# Antibody variants against a DUF3997 domain-containing protein from Bacteroidaceae

Target, whose residues carry no prefix: MDFGKSDVYEAGYDEHFILTKNYKEIGNSHTFNKNITEYYIIPVDNAQNHFDAQENYIGPLTKEDFDAKRKELGVSDDITFERL

Starting antibody Fv, with heavy (H:) and light (L:) chains each numbered sequentially: VH: QVQLKESGPGLVAPSQSLSITCTVSGFSLTSYSVNWVRQPPEKGLEWLGMISRTGSTAYNSALKSRLSITKDNSKSQVFLKMNSLQTDDTARYYCAMVKSNGSFAYWGQGTLVTVSA VL: NIMMTQSPSSLAVSAGEKVTMSCKSSQSLQFGDININFLAWYQQKPGQSPKLLIYWASLRYSGVPDRFTGSGSGTDFTLTINSVQTEDLAVYYCHQDYNGNTFGGGTKLEIK

In silico complex, binder last:
Amino acid sequence: MDFGKSDVYEAGYDEHFILTKNYKEIGNSHTFNKNITEYYIIPVDNAQNHFDAQENYIGPLTKEDFDAKRKELGVSDDITFERL
Amino acid sequence: QVQLKESGPGLVAPSQSLSITCTVSGFSLTSYSVNWVRQPPEKGLEWLGMISRTGSTAYNSALKSRLSITKDNSKSQVFLKMNSLQTDDTARYYCAMVKSNGSFAYWGQGTLVTVSA
Amino acid sequence: NIMMTQSPSSLAVSAGEKVTMSCKSSQSLQFGDININFLAWYQQKPGQSPKLLIYWASLRYSGVPDRFTGSGSGTDFTLTINSVQTEDLAVYYCHQDYNGNTFGGGTKLEIK
């Protein structure tokens, strides 16, 4: 299972988490609604291993659920999103 | 303003141990990781290892048996120890801080360590 | 262990010219099917510490001039300097942190 769709448009990370913003896929059509953002949180290793982390994603989340989940997990407020 | 500064012995004899201290300011070692990188004269950069905000460590697998990284959060100091030095360990040793993007955004000026009989 | 190979090892150009340099990894640096690649570019001017230019293959670090462009994905990455300035004299290193940490061997850029 891919943790997001191939249409990720923004991402940010630190040593503990990767955060993504994805356009929502319309059904299983490979067509995307660019007006709807789905959010993902991917816990990563404290040190070095992004290879293993890709299977542990949380999402898709709404903006509201994403903000709540960030607080629950202690995700740093310093992570900024960058356009891909 | 983030600063990192390395302090080391300068000259070390072969087979001895190296100890280098990275003193940091402008950030807390409980919030950010610190990495060690070396550069032999006229050569490229080689990552040595790191210590995370929680104290977890990781090391370059080729050097792991000779390396130890520790820290003292209250003194804002990170320590690199390398055993069994040889002449090809001659290099400038840097500490660097990882910020939110996972990359080495801040570097010290480095300290030269020469291994010579 | 991920190996990083840079080419060319050195090159010289006139100010104002476009420069392209290559970095190749022995394994993909892409995070699954997401367009994040754990590849950074550093500039090291003579006598100075390295400076971060590009992270995630294509994002400019704060304060980096827009003449510096990173591109590529997977195993093949490129740093481009659109109009080289005299102050761009440096060695450029790529670096992966997908699994472990590895620097490339560097590309030395000289200005004729």

All structures and binding outcomes described here are computational predictions, not experimental measurements.

## Round 1: L:F38L

The first swap replaces a CDR-L1 phenylalanine with the smaller leucine. The starting design cannot be placed reliably on the target, so L:F38 has no assignable contacts. The swap is expected to reduce affinity. The variant's placement is equally uncertain, leaving no structural explanation.

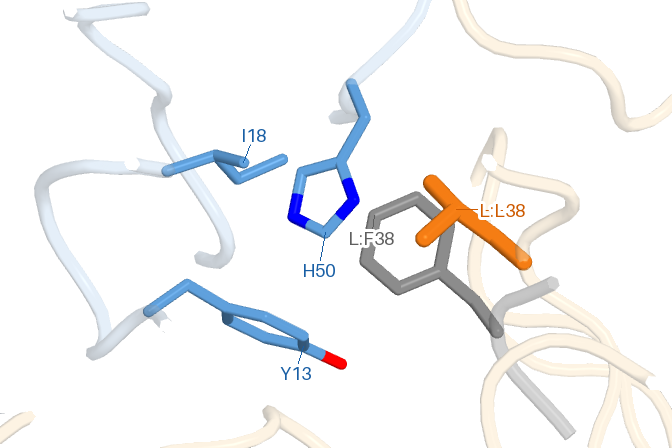
L:F38L with target Y13, I18 and H50; close-ups show the old side chain in gray, the new one in orange and target residues in blue. The close-ups each come from a single predicted structure, whose polar contacts are dashed; a bond that most other predictions lack is treated as absent in the text.

## Round 2: H:R53Y, L:F31A and L:N101F

Three loops of the starting design change: CDR-H2 trades arginine for tyrosine, CDR-L1 phenylalanine for alanine, and CDR-L3 asparagine for phenylalanine. None of the original residues has known partners. Together the swaps are expected to lower affinity. No dependable binding mode emerges, and their effects cannot be separated.

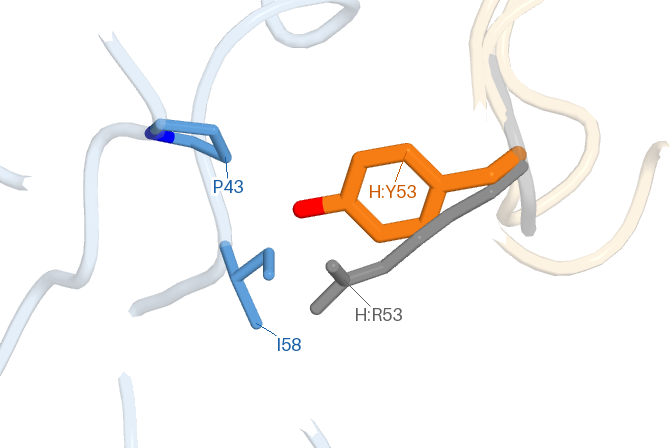
H:R53Y with target P43 and I58, the old binder overlaid on the new pose.

## Round 3: H:S100G, H:N101S and L:F31T

Two polar CDR-H3 residues shrink, and threonine replaces the CDR-L1 phenylalanine, again with no established contacts. Weaker binding than the starting design's is predicted. The complex remains too uncertain to say why.

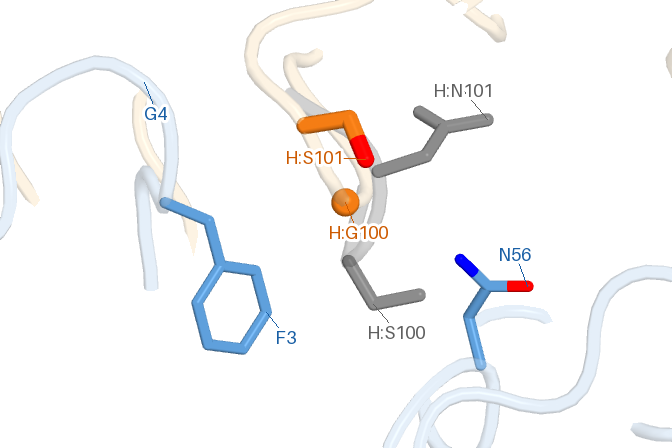
H:N101S and H:S100G with target F3, G4 and N56, the old binder overlaid on the new pose.

## Round 4: L:I36P

Proline, which restricts the backbone, replaces a CDR-L1 isoleucine whose partners are undefined. This is expected to reduce affinity, although the antibody's position is still too unsettled to suggest a cause. The starting sequence remains the best design so far.

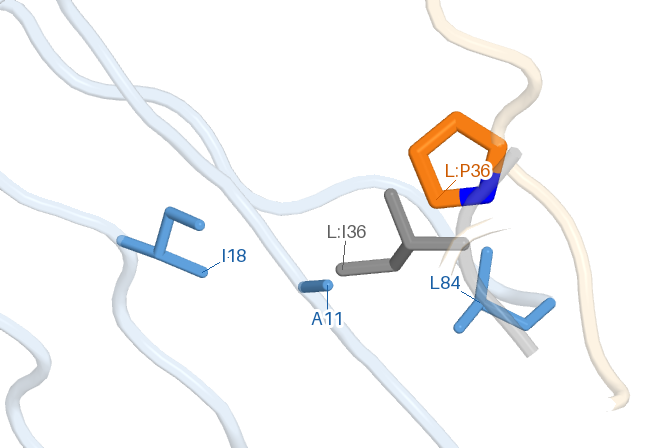
L:I36P with target A11, I18 and L84.

## Round 5: L:N35S

A CDR-L1 asparagine, likewise without assignable contacts, becomes serine. The swap is expected to enhance affinity greatly, and the variant becomes the best design so far.

The antibody now adopts a well-defined position, with L:S35 hydrogen-bonded to the backbone of V8 in a target loop. A short hydroxyl-bearing side chain plausibly fits against this backbone more readily than the longer amide.

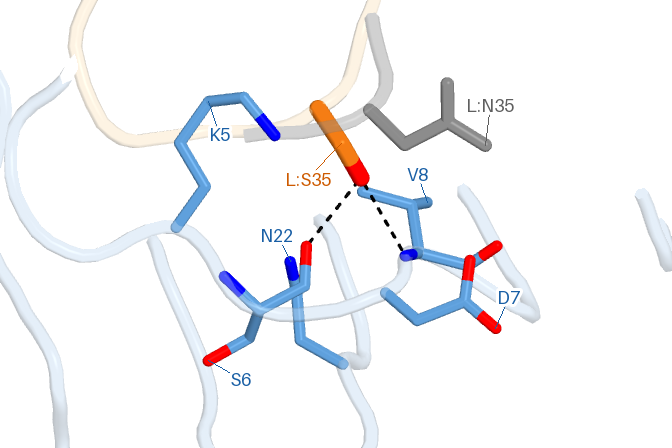
L:N35S with target K5, S6, D7, V8 and N22, the old binder overlaid on the new pose.

## Round 6: H:S31Q

In the L:N35S design, this CDR-H1 serine only grazes E15. Replacing it with glutamine is expected to cause a large drop in affinity. The defined binding mode disappears. The longer side chain may be hard to accommodate, but so marginal a contact does not explain the size of the loss.

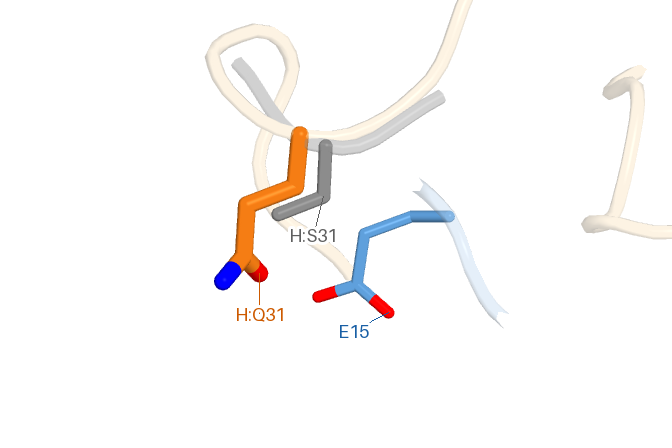
H:S31Q with target E15, the variant overlaid on the earlier design's pose.

## Round 7: L:G32N

Asparagine replaces a CDR-L1 glycine whose backbone hydrogen-bonds to Q54, in a target helix. Predicted affinity falls sharply, and the variant has no reliable placement. Asparagine could in principle make the same backbone bond, so the cause may lie in how the surrounding loop responds in this design.

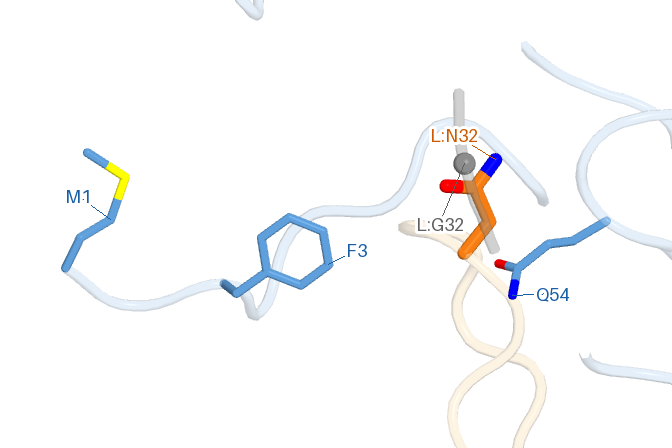
L:G32N with target M1, F3 and Q54.

## Round 8: L:D33E

This CDR-L1 aspartate lightly brushes K5, and glutamate carries the same charge one methylene further out. The swap is expected to reduce affinity greatly. No new contacts can be trusted. Since charge is conserved, side-chain length or local backbone preference probably matters here.

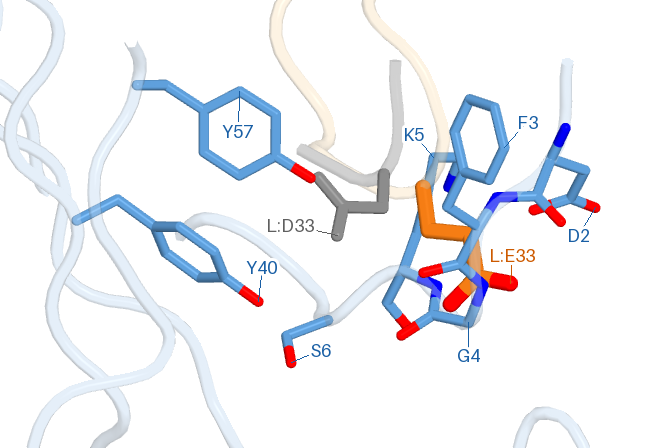
L:D33E with target residues including K5, Y40 and Y57, the variant overlaid on the earlier design's pose.

## Round 9: L:F31A

Alanine now replaces L:F31 with no accompanying swap. In the best design so far, this CDR-L1 ring rests against I42, H50, A53, Q54 and Y57. A steep loss of affinity is expected. The antibody no longer settles on the target, probably because a methyl group cannot cover the largely nonpolar patch spanned by the ring.

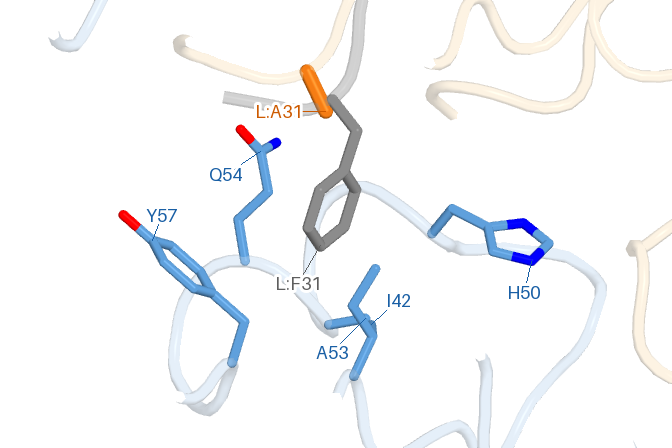
L:F31A with target I42, H50, A53, Q54 and Y57, the variant overlaid on the earlier design's pose.

## Round 10: L:G32D

The glycine whose backbone bonds to Q54 becomes aspartate. This swap is expected to weaken binding severely, so the L:N35S design stands. The complex again becomes indeterminate. A negative charge beside L:D33 may be unfavorable, but the loss with neutral asparagine suggests that charge is not the whole explanation.

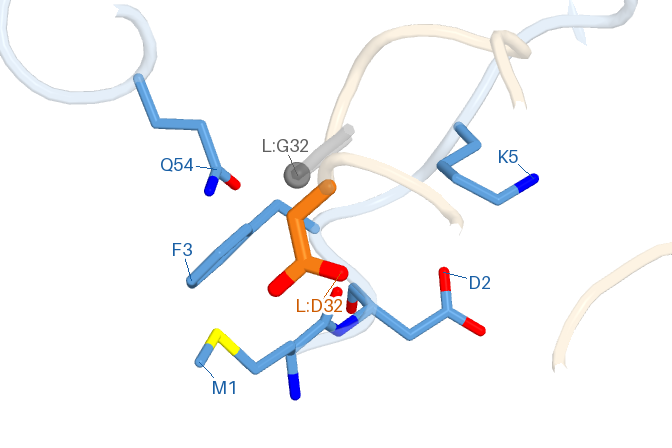
L:G32D with target residues including D2, K5 and Q54, the variant overlaid on the earlier design's pose.

## Round 11: L:G32N, L:I36L and L:Y98F

In CDR-L1, L:G32 bonds to Q54 through its backbone, and L:I36 lies against V8 and T20. In CDR-L3, L:Y98 forms backbone-to-backbone hydrogen bonds with H50 and F51, presses against F51 and Q54, and also hydrogen-bonds to Q54. The combined swaps are expected to enhance affinity, and all are carried forward with L:N35S.

L:N32 keeps the backbone bond and adds packing against Q54. L:L36 makes only light contact with V8, I18, T20 and L84. L:F98 retains the backbone bonds and lies against H50, F51 and Q54, but loses tyrosine's hydrogen bond to Q54.

No single swap can take the credit. Because L:G32N alone is strongly unfavorable in the predictions, its effect appears to depend on its companions. One possibility is that removing the tyrosine hydroxyl lets Q54 accommodate the asparagine.

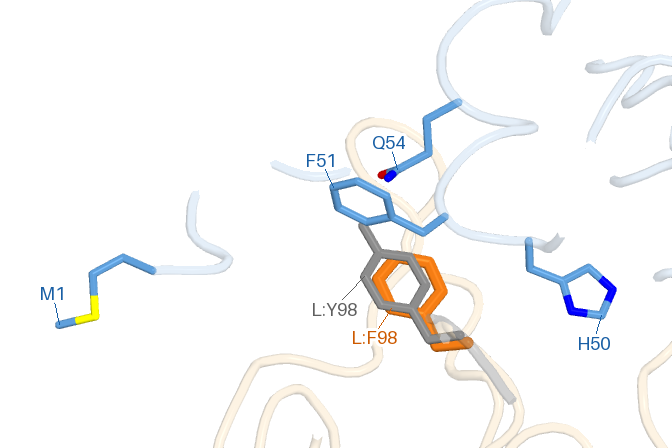
L:Y98F with target M1, H50, F51 and Q54.

## Round 12: H:S100I

This CDR-H3 serine hydrogen-bonds to the backbone of D14, lies against E15, and bonds to H50 through its own backbone. Isoleucine is expected to reduce affinity greatly relative to the round 11 design.

Of these contacts, only the packing with E15 survives. The light chain also loses the hydrogen bond from L:D33 to Y57, the packing of L:I34 against T20, and the bond from L:S35 to the S6 backbone. A bulky side chain without a hydroxyl probably suits this polar site poorly and shifts the wider interface.

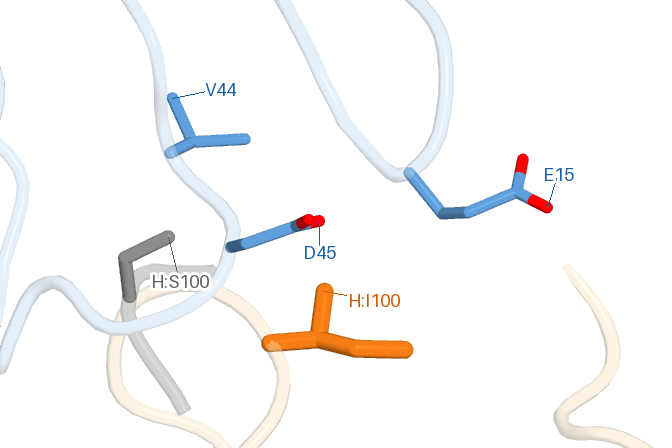
H:S100I with target E15, V44 and D45, the old binder overlaid on the new pose.

## Round 13: L:Q30V

Valine replaces a CDR-L1 glutamine that only skims K5 and Q54. The expected result is much lower affinity.

L:V30 still grazes Q54, but hydrogen bonds vanish elsewhere: from the H:S100 backbone and L:D97 to H50, and from L:S35 to the V8 backbone. The branched valine may reshape the loop, which would explain how a residue with so little direct contact matters so much.

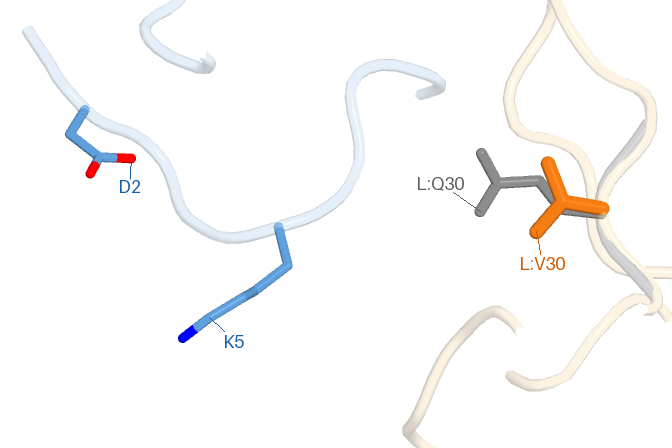
L:Q30V with target D2 and K5.

## Round 14: H:S31T, L:F31Y and L:N99I

H:S31 in CDR-H1 just reaches E15, and L:F31 in CDR-L1 sits against I42, A53, Q54 and Y57. L:N99 in CDR-L3 hydrogen-bonds to N49 and leans on F51. Changing them together is expected to reduce affinity sharply, leaving round 11 as the best design so far.

No credible placement remains. Isoleucine cannot reproduce the side-chain hydrogen bonding of asparagine, tyrosine brings a hydroxyl to a largely nonpolar patch, and threonine adds bulk. Any of these could be responsible.

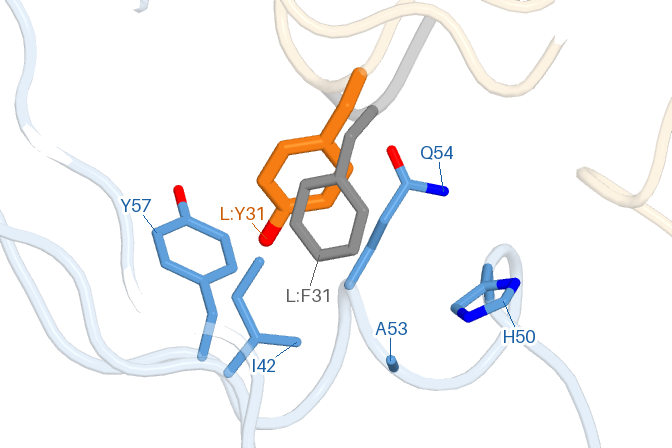
L:F31Y with target I42, H50, A53, Q54 and Y57, the variant overlaid on the earlier design's pose.

## Round 15: L:L59I

This CDR-L2 leucine rests against E82 and L84 at the target's C-terminal end. Its isomer isoleucine is expected to enhance affinity, and the swap is kept. L:I59 touches the same residues, so the contacts do not explain the gain, though the different branching may give a closer fit.

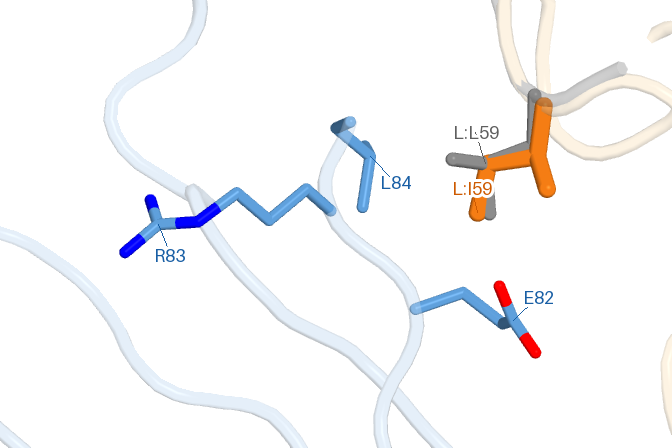
L:L59I with target E82, R83 and L84.

## The resulting design

The best design overall carries L:G32N, L:N35S, L:I36L, L:L59I and L:Y98F, with an unchanged heavy chain. It has a confidently modelled interface and is expected to bind far more strongly than the starting antibody.

Final sequence: VH: QVQLKESGPGLVAPSQSLSITCTVSGFSLTSYSVNWVRQPPEKGLEWLGMISRTGSTAYNSALKSRLSITKDNSKSQVFLKMNSLQTDDTARYYCAMVKSNGSFAYWGQGTLVTVSA VL: NIMMTQSPSSLAVSAGEKVTMSCKSSQSLQFNDISLNFLAWYQQKPGQSPKLLIYWASIRYSGVPDRFTGSGSGTDFTLTINSVQTEDLAVYYCHQDFNGNTFGGGTKLEIK

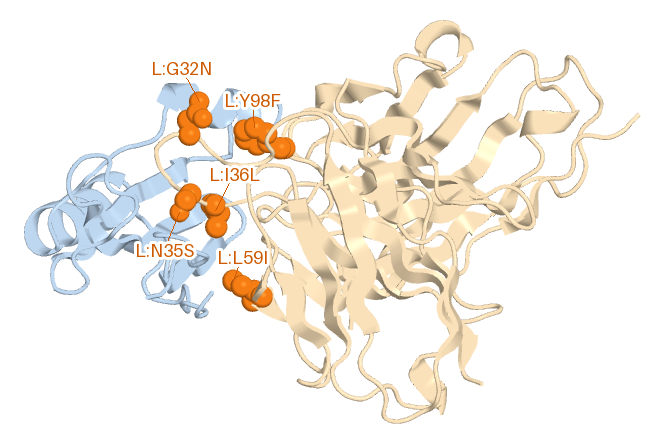
The final complex, with the target in pale blue, the binder in pale orange and side chains that differ from the start as orange spheres.

## What the target wants from a binder

The predictions favor an interface led by the light chain. CDR-L1 needs a small hydroxyl at L:S35, which in the final model hydrogen-bonds to S6, D7 and V8. It also needs the ring of L:F31 against I42, A53, Q54 and Y57. Between them, L:D33 bonds to Y57, and the nonpolar L:I34 covers T20, Y40, I42 and Y57.

The target's N49–Q54 stretch takes both hydrogen bonds and aromatic packing. L:D97 and the H:S100 backbone bond to H50, L:N99 bonds to N49, L:F38 meets I18 and H50, and L:F98 lies against H50, F51 and Q54. Asparagine at L:32 is favored only in the company of L:L36 and L:F98.

Along the target's strands, L:W56 covers A11–Y13 and I18, while framework residue L:Y55, H:K99 and H:N101 also contact Y13. Isoleucine is preferred to leucine at L:59, beside E82 and L84. The heavy chain supplies polar anchors: the small H:S100 reaches the D14 backbone, and H:R53 bonds to H16 and forms a salt bridge with D45. Many of these roles rest on the final model alone, without an isolated swap to test them.

The predictions argue against stripping the ring from L:F31, placing a bulky hydrophobe at H:S100, or introducing aspartate at L:32. Lightly contacting positions also deserve caution, since H:S31Q, L:D33E and L:Q30V are each expected to cost a great deal of affinity.